The target is a trafficking protein particle complex subunit from flowering plants (Mesangiospermae), and the sequence used here may be one domain of it. The site is a largely helical surface with a neighbouring strand and loops, where aromatic side chains lie among acidic ones.

Target sequence: MASTACFIIVSRNDIPIYEAEVGSAVKEEAAHQHQFILHAALDIVQDLAWTTSAMFLKAVDRFNDLVVSVYVTAGHTRLMLLHDSRNEDGIKSFFQEVHELYIKILLNPLYLPGSRITSSHFDTKVRALARKYL

The starting design is an 84-residue minibinder: MTLEEVARELRKFRLIQAYTYLNYLILEAADEDPERGIRLAESMKDFFIKYLLRKVGKKDYAEVRRLAERLVELLVEEIRRRNQ

Predicted structure:
């Protein structure tokens, strides 16, 4: 398990719709720093979208020993992870399976696309996937 | 220098999303408790500066540090102004 793992989902309009600290417990100040790094990476992701069609972006930004990895869906939703994991295959599997969970939410006719994800079932599954792959 | 001018300068360094998030975080905390908002701004200042300096070359350190310090000053001033 990576000691740092902070995961967010950001809508095509750059609005965060899900956030989870899925690594070791962090104090509020560290959580704010994690969010700052992730949001700063959005500028980099936007620039990369003009130069590549790849969905998985292994390392869009680095800060100290932390890496920002991103998975961009066809609908331009960004799944973003700040981590110190050395397991690239695990990170990719994590994104792929969370993407499948996200698709299931999109298929729910009661869910308004772009709104916050409040499902405790989704949250539980994301955290289990993080323990499995990160 | 105004917040808009600081934002325009930070955009040159590809830091607009970081700026937007910092503003949102600090001002939202201040709406709940102005003193907490000010403490958060000050605690994030050193981290914000440290992050920005990693993204630019050494020739830009003085300018980027000044912009980051100015941004935090402006946010603190705005919080104090709103709560007078």
């Amino acid at each position: 398990m990576a000691s740092t793992a902070c995961f967010i989902i950001v809508s095509r309009n750059d609005i965060p719709i899900y956030e989870a600290e899925v690594g070791s417990a962090v104090k509020e100040e560290a959580a704010h720093q994690h969010q700052f790094i992730l949001h700063a990476a959005l500028d980099i992701v936007q620039d990369l979208a003009w130069t590549t069609s790849a969905m998985f972006l292994k390392a869009v930004d680095r800060f100290n020993d932390l890496v920002v990895s991103v998975y961009v869906t066809a609908g331009h939703t960004r799944l973003m992870l700040l981590h110190d994991s050395r397991n690239e295959d695990g990170i990719k599997s994590f994104f792929q399976e969370v993407h499948e969970l996200y698709i299931k939410i999109l298929l729910n006719p009661l869910y308004l696309p772009g709104s916050r994800i409040t499902s405790s079932h989704f949250d539980t599954k994301v955290r289990a996937l993080a323990r499995k792959y990160l | 220098m105004t917040l808009e001018e600081v934002a325009r300068e930070l955009r040159k360094f590809r830091l607009i999303q970081a700026y937007t998030y910092l503003n949102y975080l600090i001002l939202e905390a201040a709406d709940e408790d102005p003193e907490r908002g000010i403490r958060l701004a000050e605690s994030m200042k050193d981290f914000f500066i440290k992050y920005l300096l990693r993204k630019v070359g050494k020739k830009d350190y003085a300018e980027v540090r000044r912009l980051a310090e100015r941004l935090v000053e402006l946010l603190v001033e705005e919080i104090r102004r709103r709560n007078q």

All structures, and the direction of every change in binding, are computational predictions that no measurement has confirmed.

In the starting model, binder helix 2 lies along the target helix that carries His32, Phe36, His39 and Asp43. Binder helix 3 also covers target Phe36 and extends to the target strand bearing Asp61 and Phe63. Each mutant is built on the current lead, initially the starting design, and compared with it. Substitutions always refer to the binder.

Y21L replaces a helix 2 tyrosine that rests against target Gln35, Phe36 and His39. The mutant ranks far worse. Leucine still reaches Phe36 and His39 but not Gln35, and nearby hydrogen bonds rearrange, with the backbone of binder Ile16 releasing target Asp43. A short, branched side chain may be unable to span this stretch of the target helix.

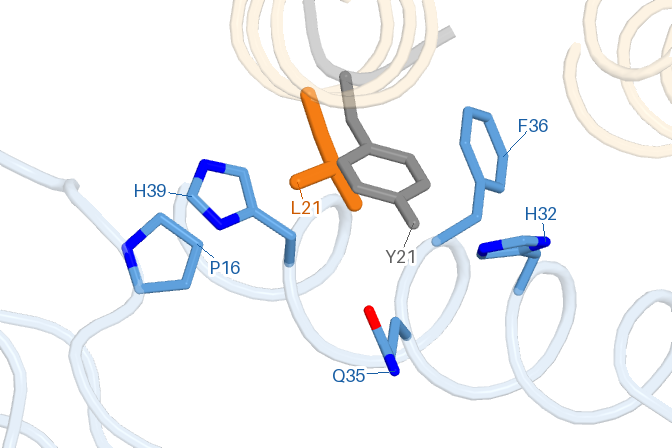
Y21L beside target Gln35, Phe36 and His39, with the old side chain in gray, the new one in orange and target residues in blue. Each close-up shows one of several predicted models, with close polar atoms joined by dashes; the discussion ignores those that don't recur across predictions.

S43D and Y51T come together in helix 3. Binder Ser43 only grazes target Glu29, whereas Tyr51 contacts target Phe36, Ala40 and Phe63 and hydrogen-bonds to Asp61. The pair is predicted to destabilize the complex. The new aspartate has no lasting partner, and threonine retains only Phe36. Loss of a ring that links the target's helix and strand is the likelier cause, although the two substitutions are not separated.

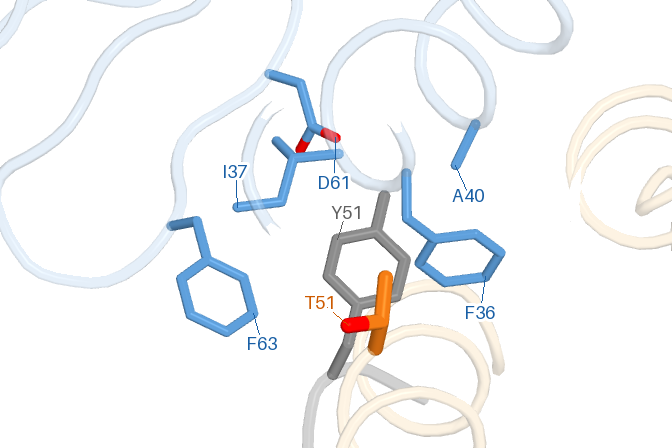
Y51T with target Phe36, Ala40, Asp61 and Phe63.

Binder Lys55, in helix 3, forms a salt bridge with target Asp61 and a hydrogen bond to the backbone of Arg62. K55N is expected to reduce affinity sharply. Asparagine scarcely reaches Asp61, and binder Arg54 takes over both interactions while giving up its bond to target Asn64. The acidic strand seems to favor a long, positive side chain at position 55 itself.

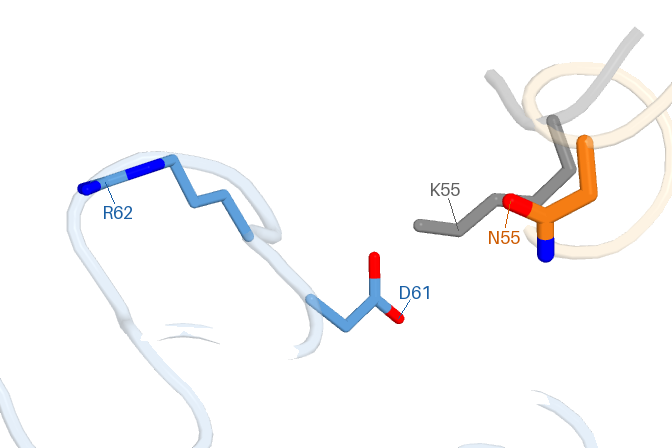
K55N with target Asp61 and Arg62.

The next mutant combines R14Y, at a loop arginine paired with target Asp47, and F48L, at a helix 3 residue touching target Phe36. Its rank is essentially unchanged, and neither substitution is kept. Tyrosine lies against target Asp43, leucine maintains the Phe36 contact, and binder Leu15, Ala18 and Tyr21 gain packing. These gains may offset the loss of the salt bridge and of backbone hydrogen bonds to Asp43.

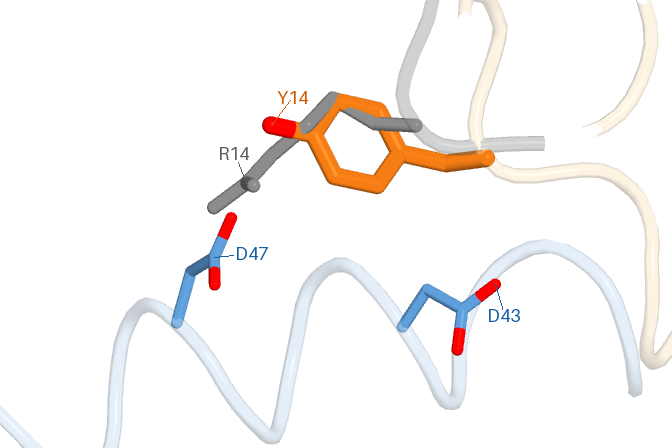
R14Y with target Asp43 and Asp47.

R14I changes the same arginine, the partner of target Asp47, on its own. This mutant ranks far below the current lead. Isoleucine makes only glancing contact with target Asp43 and Asp47. Since the preceding mutant tolerates losing the salt bridge, the trouble may be that a β-branched hydrophobic residue offers this acidic patch nothing in exchange.

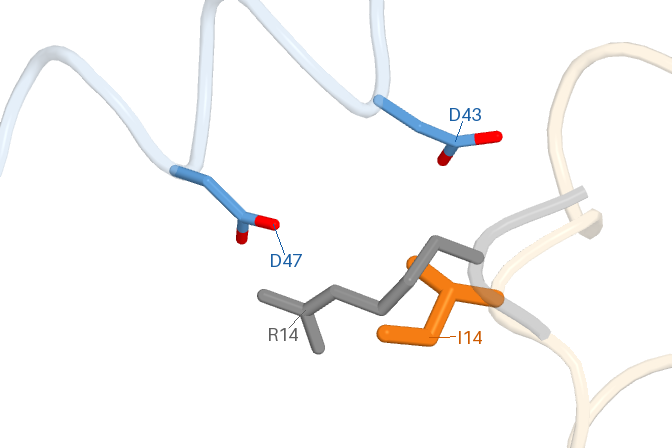
R14I with target Asp43 and Asp47.

L15H alters the adjacent loop residue, a leucine that just brushes target Asp43. Predicted affinity stays about level, so the lead stands. Histidine is equally peripheral, which suggests that neither side chain contributes much to the interface.

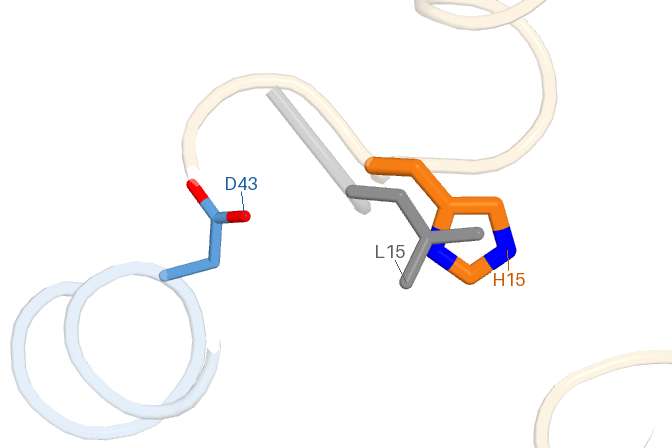
L15H beside target Asp43.

In helix 3, F47M replaces a ring that sits against target Gln33, Phe36, Ile37 and Phe63. The substitution is predicted to stabilize the complex, and this mutant becomes the current lead. Methionine keeps all of those partners except Ile37, while binder Gln17 gains contact with target Ala40. A flexible hydrophobic chain may fit between the target's aromatic rings more comfortably than another rigid ring does.

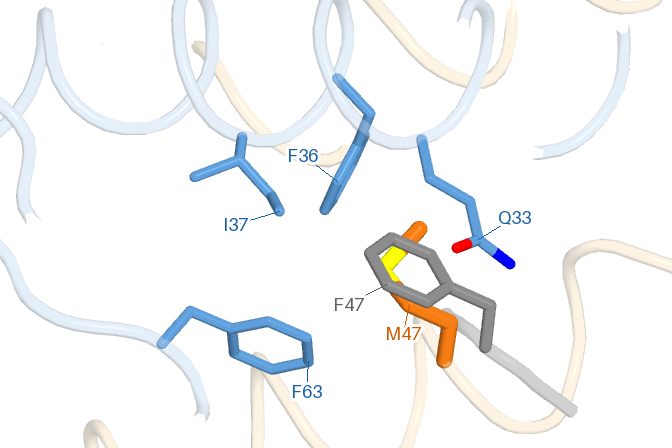
F47M among target Gln33, Phe36, Ile37 and Phe63.

F48D puts an aspartate where binder Phe48 meets target Phe36. It ranks worse than the new lead. The aspartate stays against Phe36 and hydrogen-bonds to target Gln33, but binder Tyr21 loses its Phe36 contact and binder Arg36 its salt bridge to target Glu28. Stripping water from a charge beside an aromatic ring probably costs more than the hydrogen bond returns.

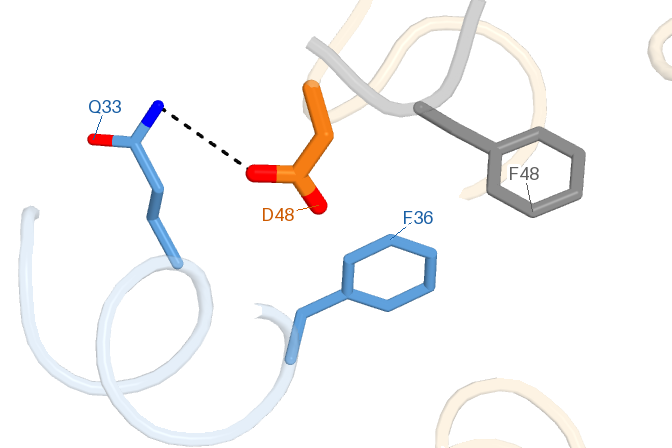
F48D with target Gln33 and Phe36.

L15E and S43A change binder residues that lightly touch target Asp43 and Glu29, respectively. Together they are expected to reduce affinity greatly. Alanine makes no stable contact, and glutamate brings its negative charge close to target Asp43. Binder Arg36 also lets go of target Glu28, and binder Tyr51 loses its bond to target Asp61. Charge repulsion is a plausible cause, though a contribution from S43A cannot be excluded.

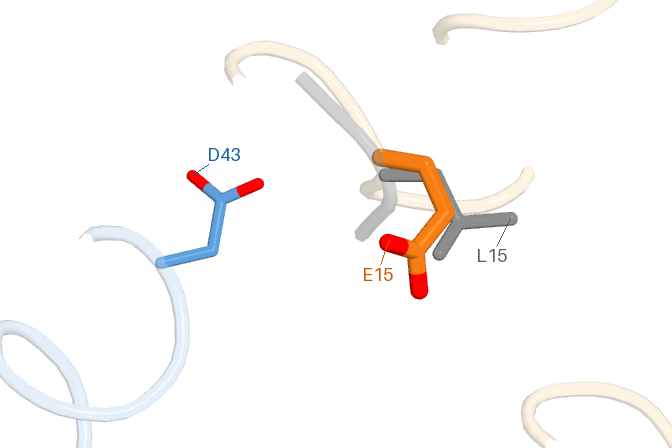
L15E beside target Asp43.

I16F and Y21R both fall in helix 2, where the Ile16 backbone bonds to target Asp43 and Tyr21 covers target Gln35, Phe36 and His39. The mutant ranks alongside the current lead and is not carried forward. Phenylalanine preserves the backbone bond, and arginine lies against Phe36 and His39. Leucine at position 21 has those same partners, so losing Gln35 does not by itself explain the Y21L result. Arginine's length may stand in for the ring, or I16F may compensate.

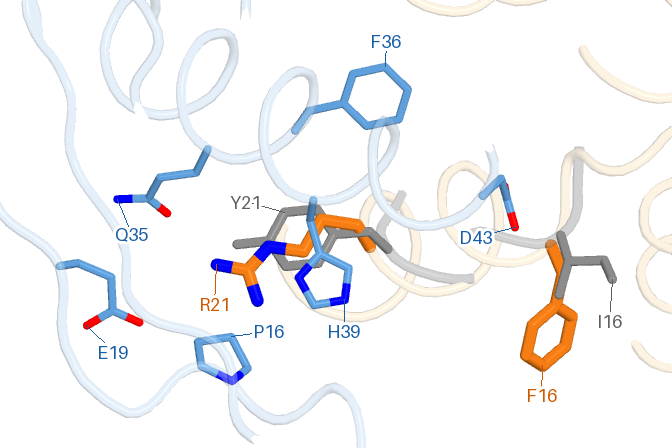
Y21R and I16F with target Gln35, Phe36, His39 and Asp43.

L22F enlarges a helix 2 residue that only skims target Phe36. It is expected to enhance affinity and joins F47M in the current lead. The new ring packs against Phe36, while binder Ala18 takes over the target Ala40 contact from binder Gln17 and adds a backbone hydrogen bond to target Asp43. The larger side chain probably fills spare room and helps seat the helix.

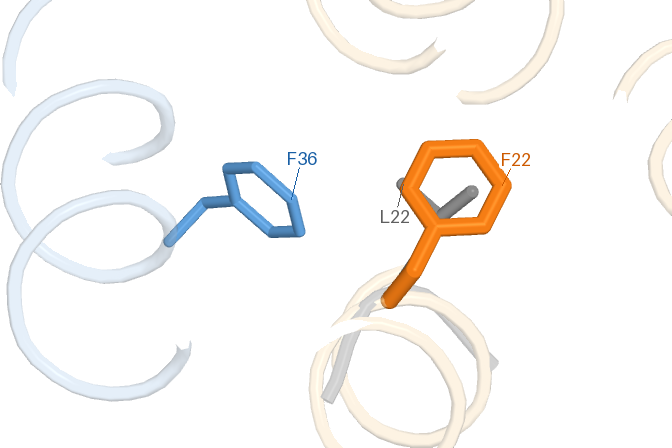
L22F beside target Phe36.

L15V, at the fringe of target Asp43, is paired with F22T, which replaces the ring now resting on target Phe36. A large destabilization of the complex is predicted. Valine remains marginal, threonine hardly reaches Phe36, and the binder Ala18 backbone bond disappears. This reversal of the L22F contacts points to position 22, although L15V is not tested alone.

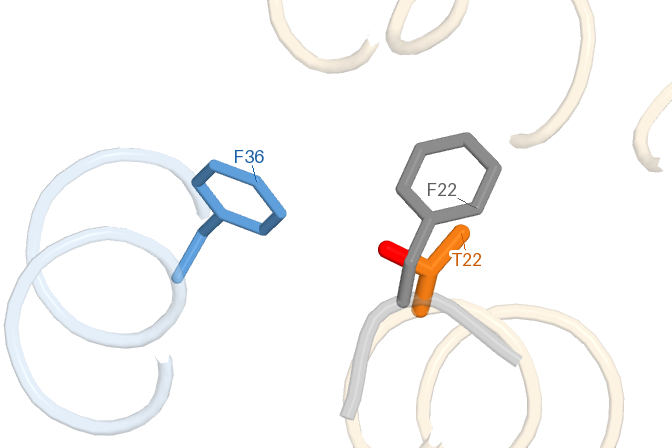
F22T beside target Phe36.

Binder Met44, in helix 3, lies across target His32, Gln33 and Phe36. M44Y leaves the ranking about where it is and is not adopted. Tyrosine instead contacts target Glu29 and His32, hydrogen-bonding to the latter, while binder Phe22 and Leu40 lose their packing on the target. The new interactions appear to balance those surrendered.

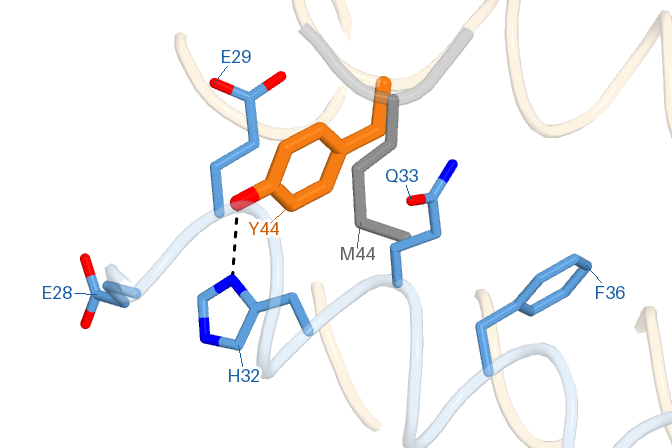
M44Y with target Glu29, His32, Gln33 and Phe36.

F48I returns to another helix 3 neighbour of target Phe36. No appreciable change in affinity is expected, and the lead keeps Phe48. Isoleucine makes the same contact. Taken with the leucine and aspartate mutants, this suggests that hydrophobic character matters more here than aromaticity.

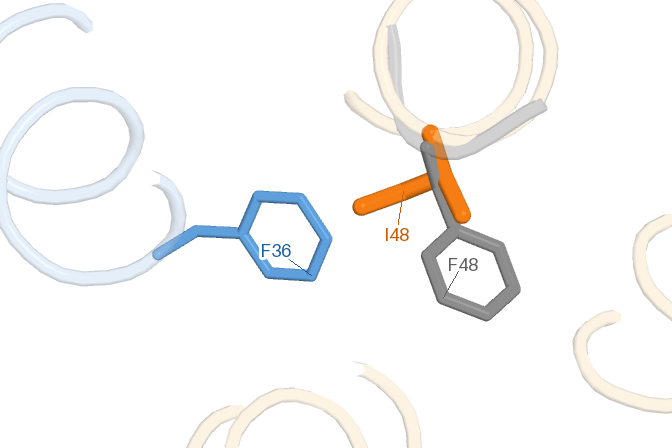
F48I beside target Phe36.

R14K exchanges the arginine bridging to target Asp47 for another positive residue. The two designs rank about equally, and arginine stays. Lysine has only slight contact with target Asp43 and Asp47, so a positive charge near these acids may be enough without a defined salt bridge.

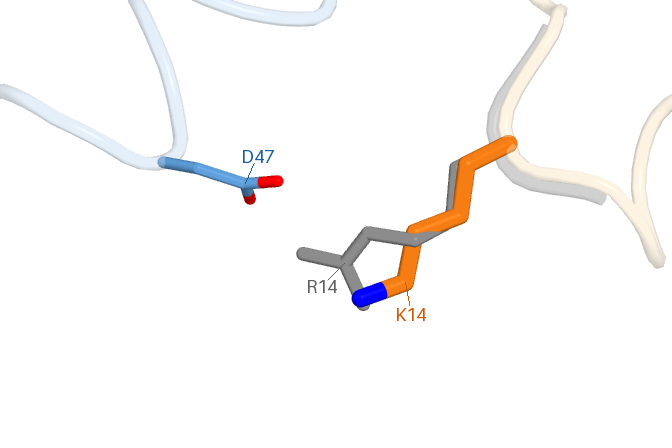
R14K beside target Asp47.

R14Y now appears with Q17R. Binder Arg14 pairs with target Asp47, while Gln17 in helix 2 nestles against target Asp14, Leu42 and Asp43, hydrogen-bonding to Asp14 and, through its backbone, to Asp43. The mutant ranks far worse. The new arginine forms salt bridges with Asp14 and Asp43, yet binder residues 16 to 18 all lose their backbone bonds to Asp43, and the tyrosine makes little contact. The salt bridges may come at the cost of anchoring the start of helix 2, though Q17R is not isolated.

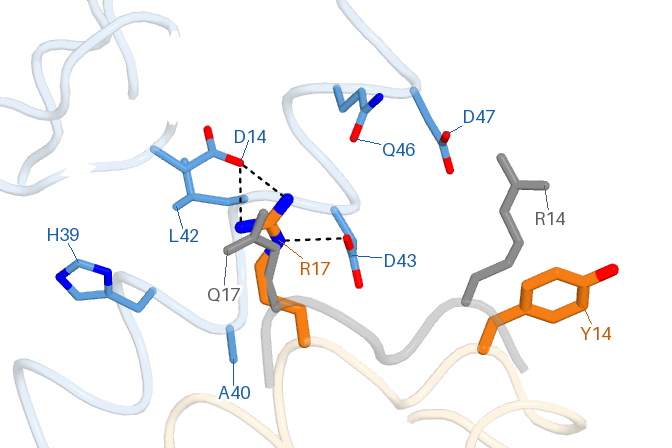
Q17R and R14Y with target Asp14, Leu42, Asp43 and Asp47.

Q17Y replaces that same glutamine beside target Asp14, Leu42 and Asp43, and L25Q replaces a helix 2 leucine touching target His32. The combination is predicted to stabilize the complex and becomes the current lead. Tyrosine preserves the glutamine's interactions and also reaches target Gln46, while binder Gln25 hydrogen-bonds to the His32 backbone. Either substitution or both may be responsible, as each adds an interaction and the backbone bonds to Asp43 survive.

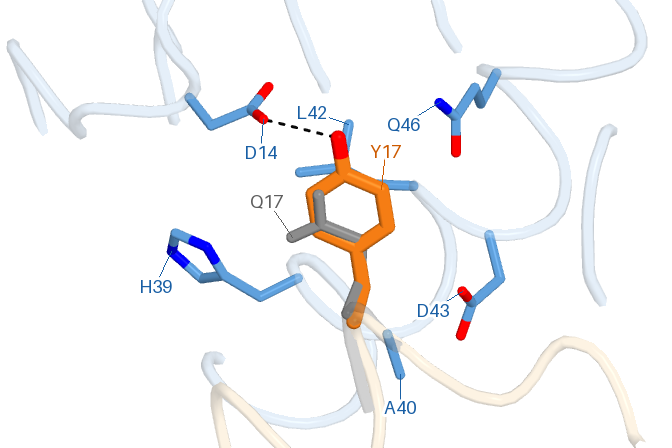
Q17Y with target Asp14, Leu42, Asp43 and Gln46.

R36M changes the helix 3 arginine that pairs with target Glu28. The predicted stability of the complex holds steady, and the lead is unchanged. Methionine has no persistent target contact, which implies that this salt bridge adds little, perhaps because water competes for it at the edge of the site.

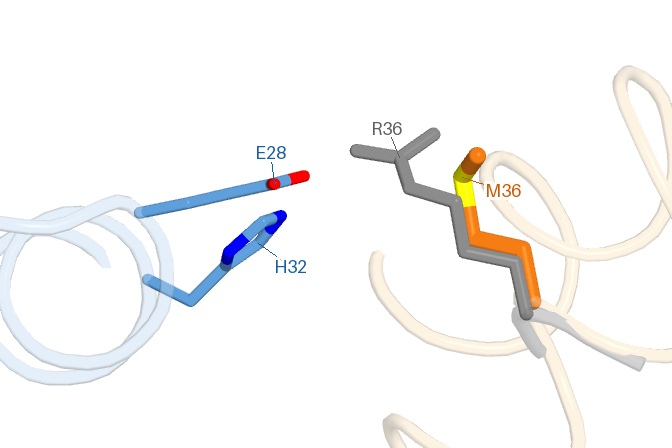
R36M with target Glu28 and His32.

R14E reverses the charge of the loop residue paired with target Asp47. It is expected to reduce affinity and is not kept. Glutamate sits close to Asp47, where repulsion is the likely penalty. The contacts do not explain why isoleucine, on an earlier lead, produces the larger drop.

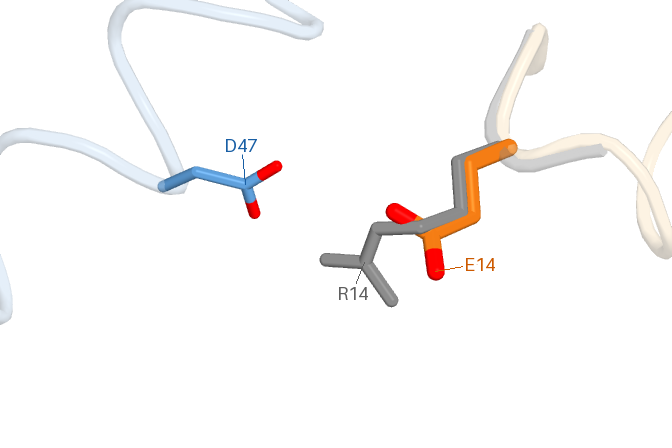
R14E beside target Asp47.

The best design overall carries Q17Y, L22F, L25Q and F47M. It ranks far better than the starting design, and its interface is predicted with confidence.

Final sequence: MTLEEVARELRKFRLIYAYTYFNYQILEAADEDPERGIRLAESMKDMFIKYLLRKVGKKDYAEVRRLAERLVELLVEEIRRRNQ

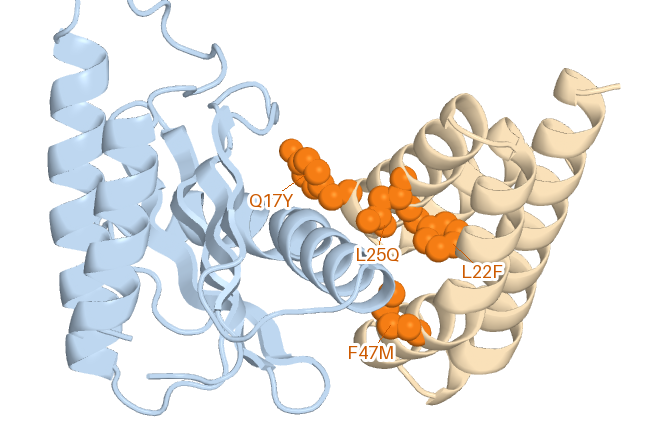
The final complex, with the target in pale blue, the binder in pale orange and side chains that differ from the start as orange spheres.

The predictions favor a binder that surrounds target Phe36 with hydrophobic side chains: phenylalanine at position 22, a flexible methionine at 47 and a sizeable nonpolar residue at 48. Tyrosine suits binder positions 21 and 51, although the evidence for 51 comes from a double mutant, and arginine is tolerated at 21 alongside I16F. Around this core, they favor lysine at 55 facing target Asp61, arginine or lysine at 14 near target Asp47, and backbone hydrogen bonds from binder residues 16 to 18 to target Asp43. Tyrosine at 17 and glutamine at 25 are favored as a pair, while binder positions 36 and 44 allow some latitude.

The predictions argue against acidic residues at binder positions 14 and 48, and probably 15. They also disfavor isoleucine at 14, leucine at 21 and asparagine at 55. With less certainty, they count against small residues at 22 and 51, and against arginine at 17, whose new salt bridges coincide with the loss of the backbone bonds to the target.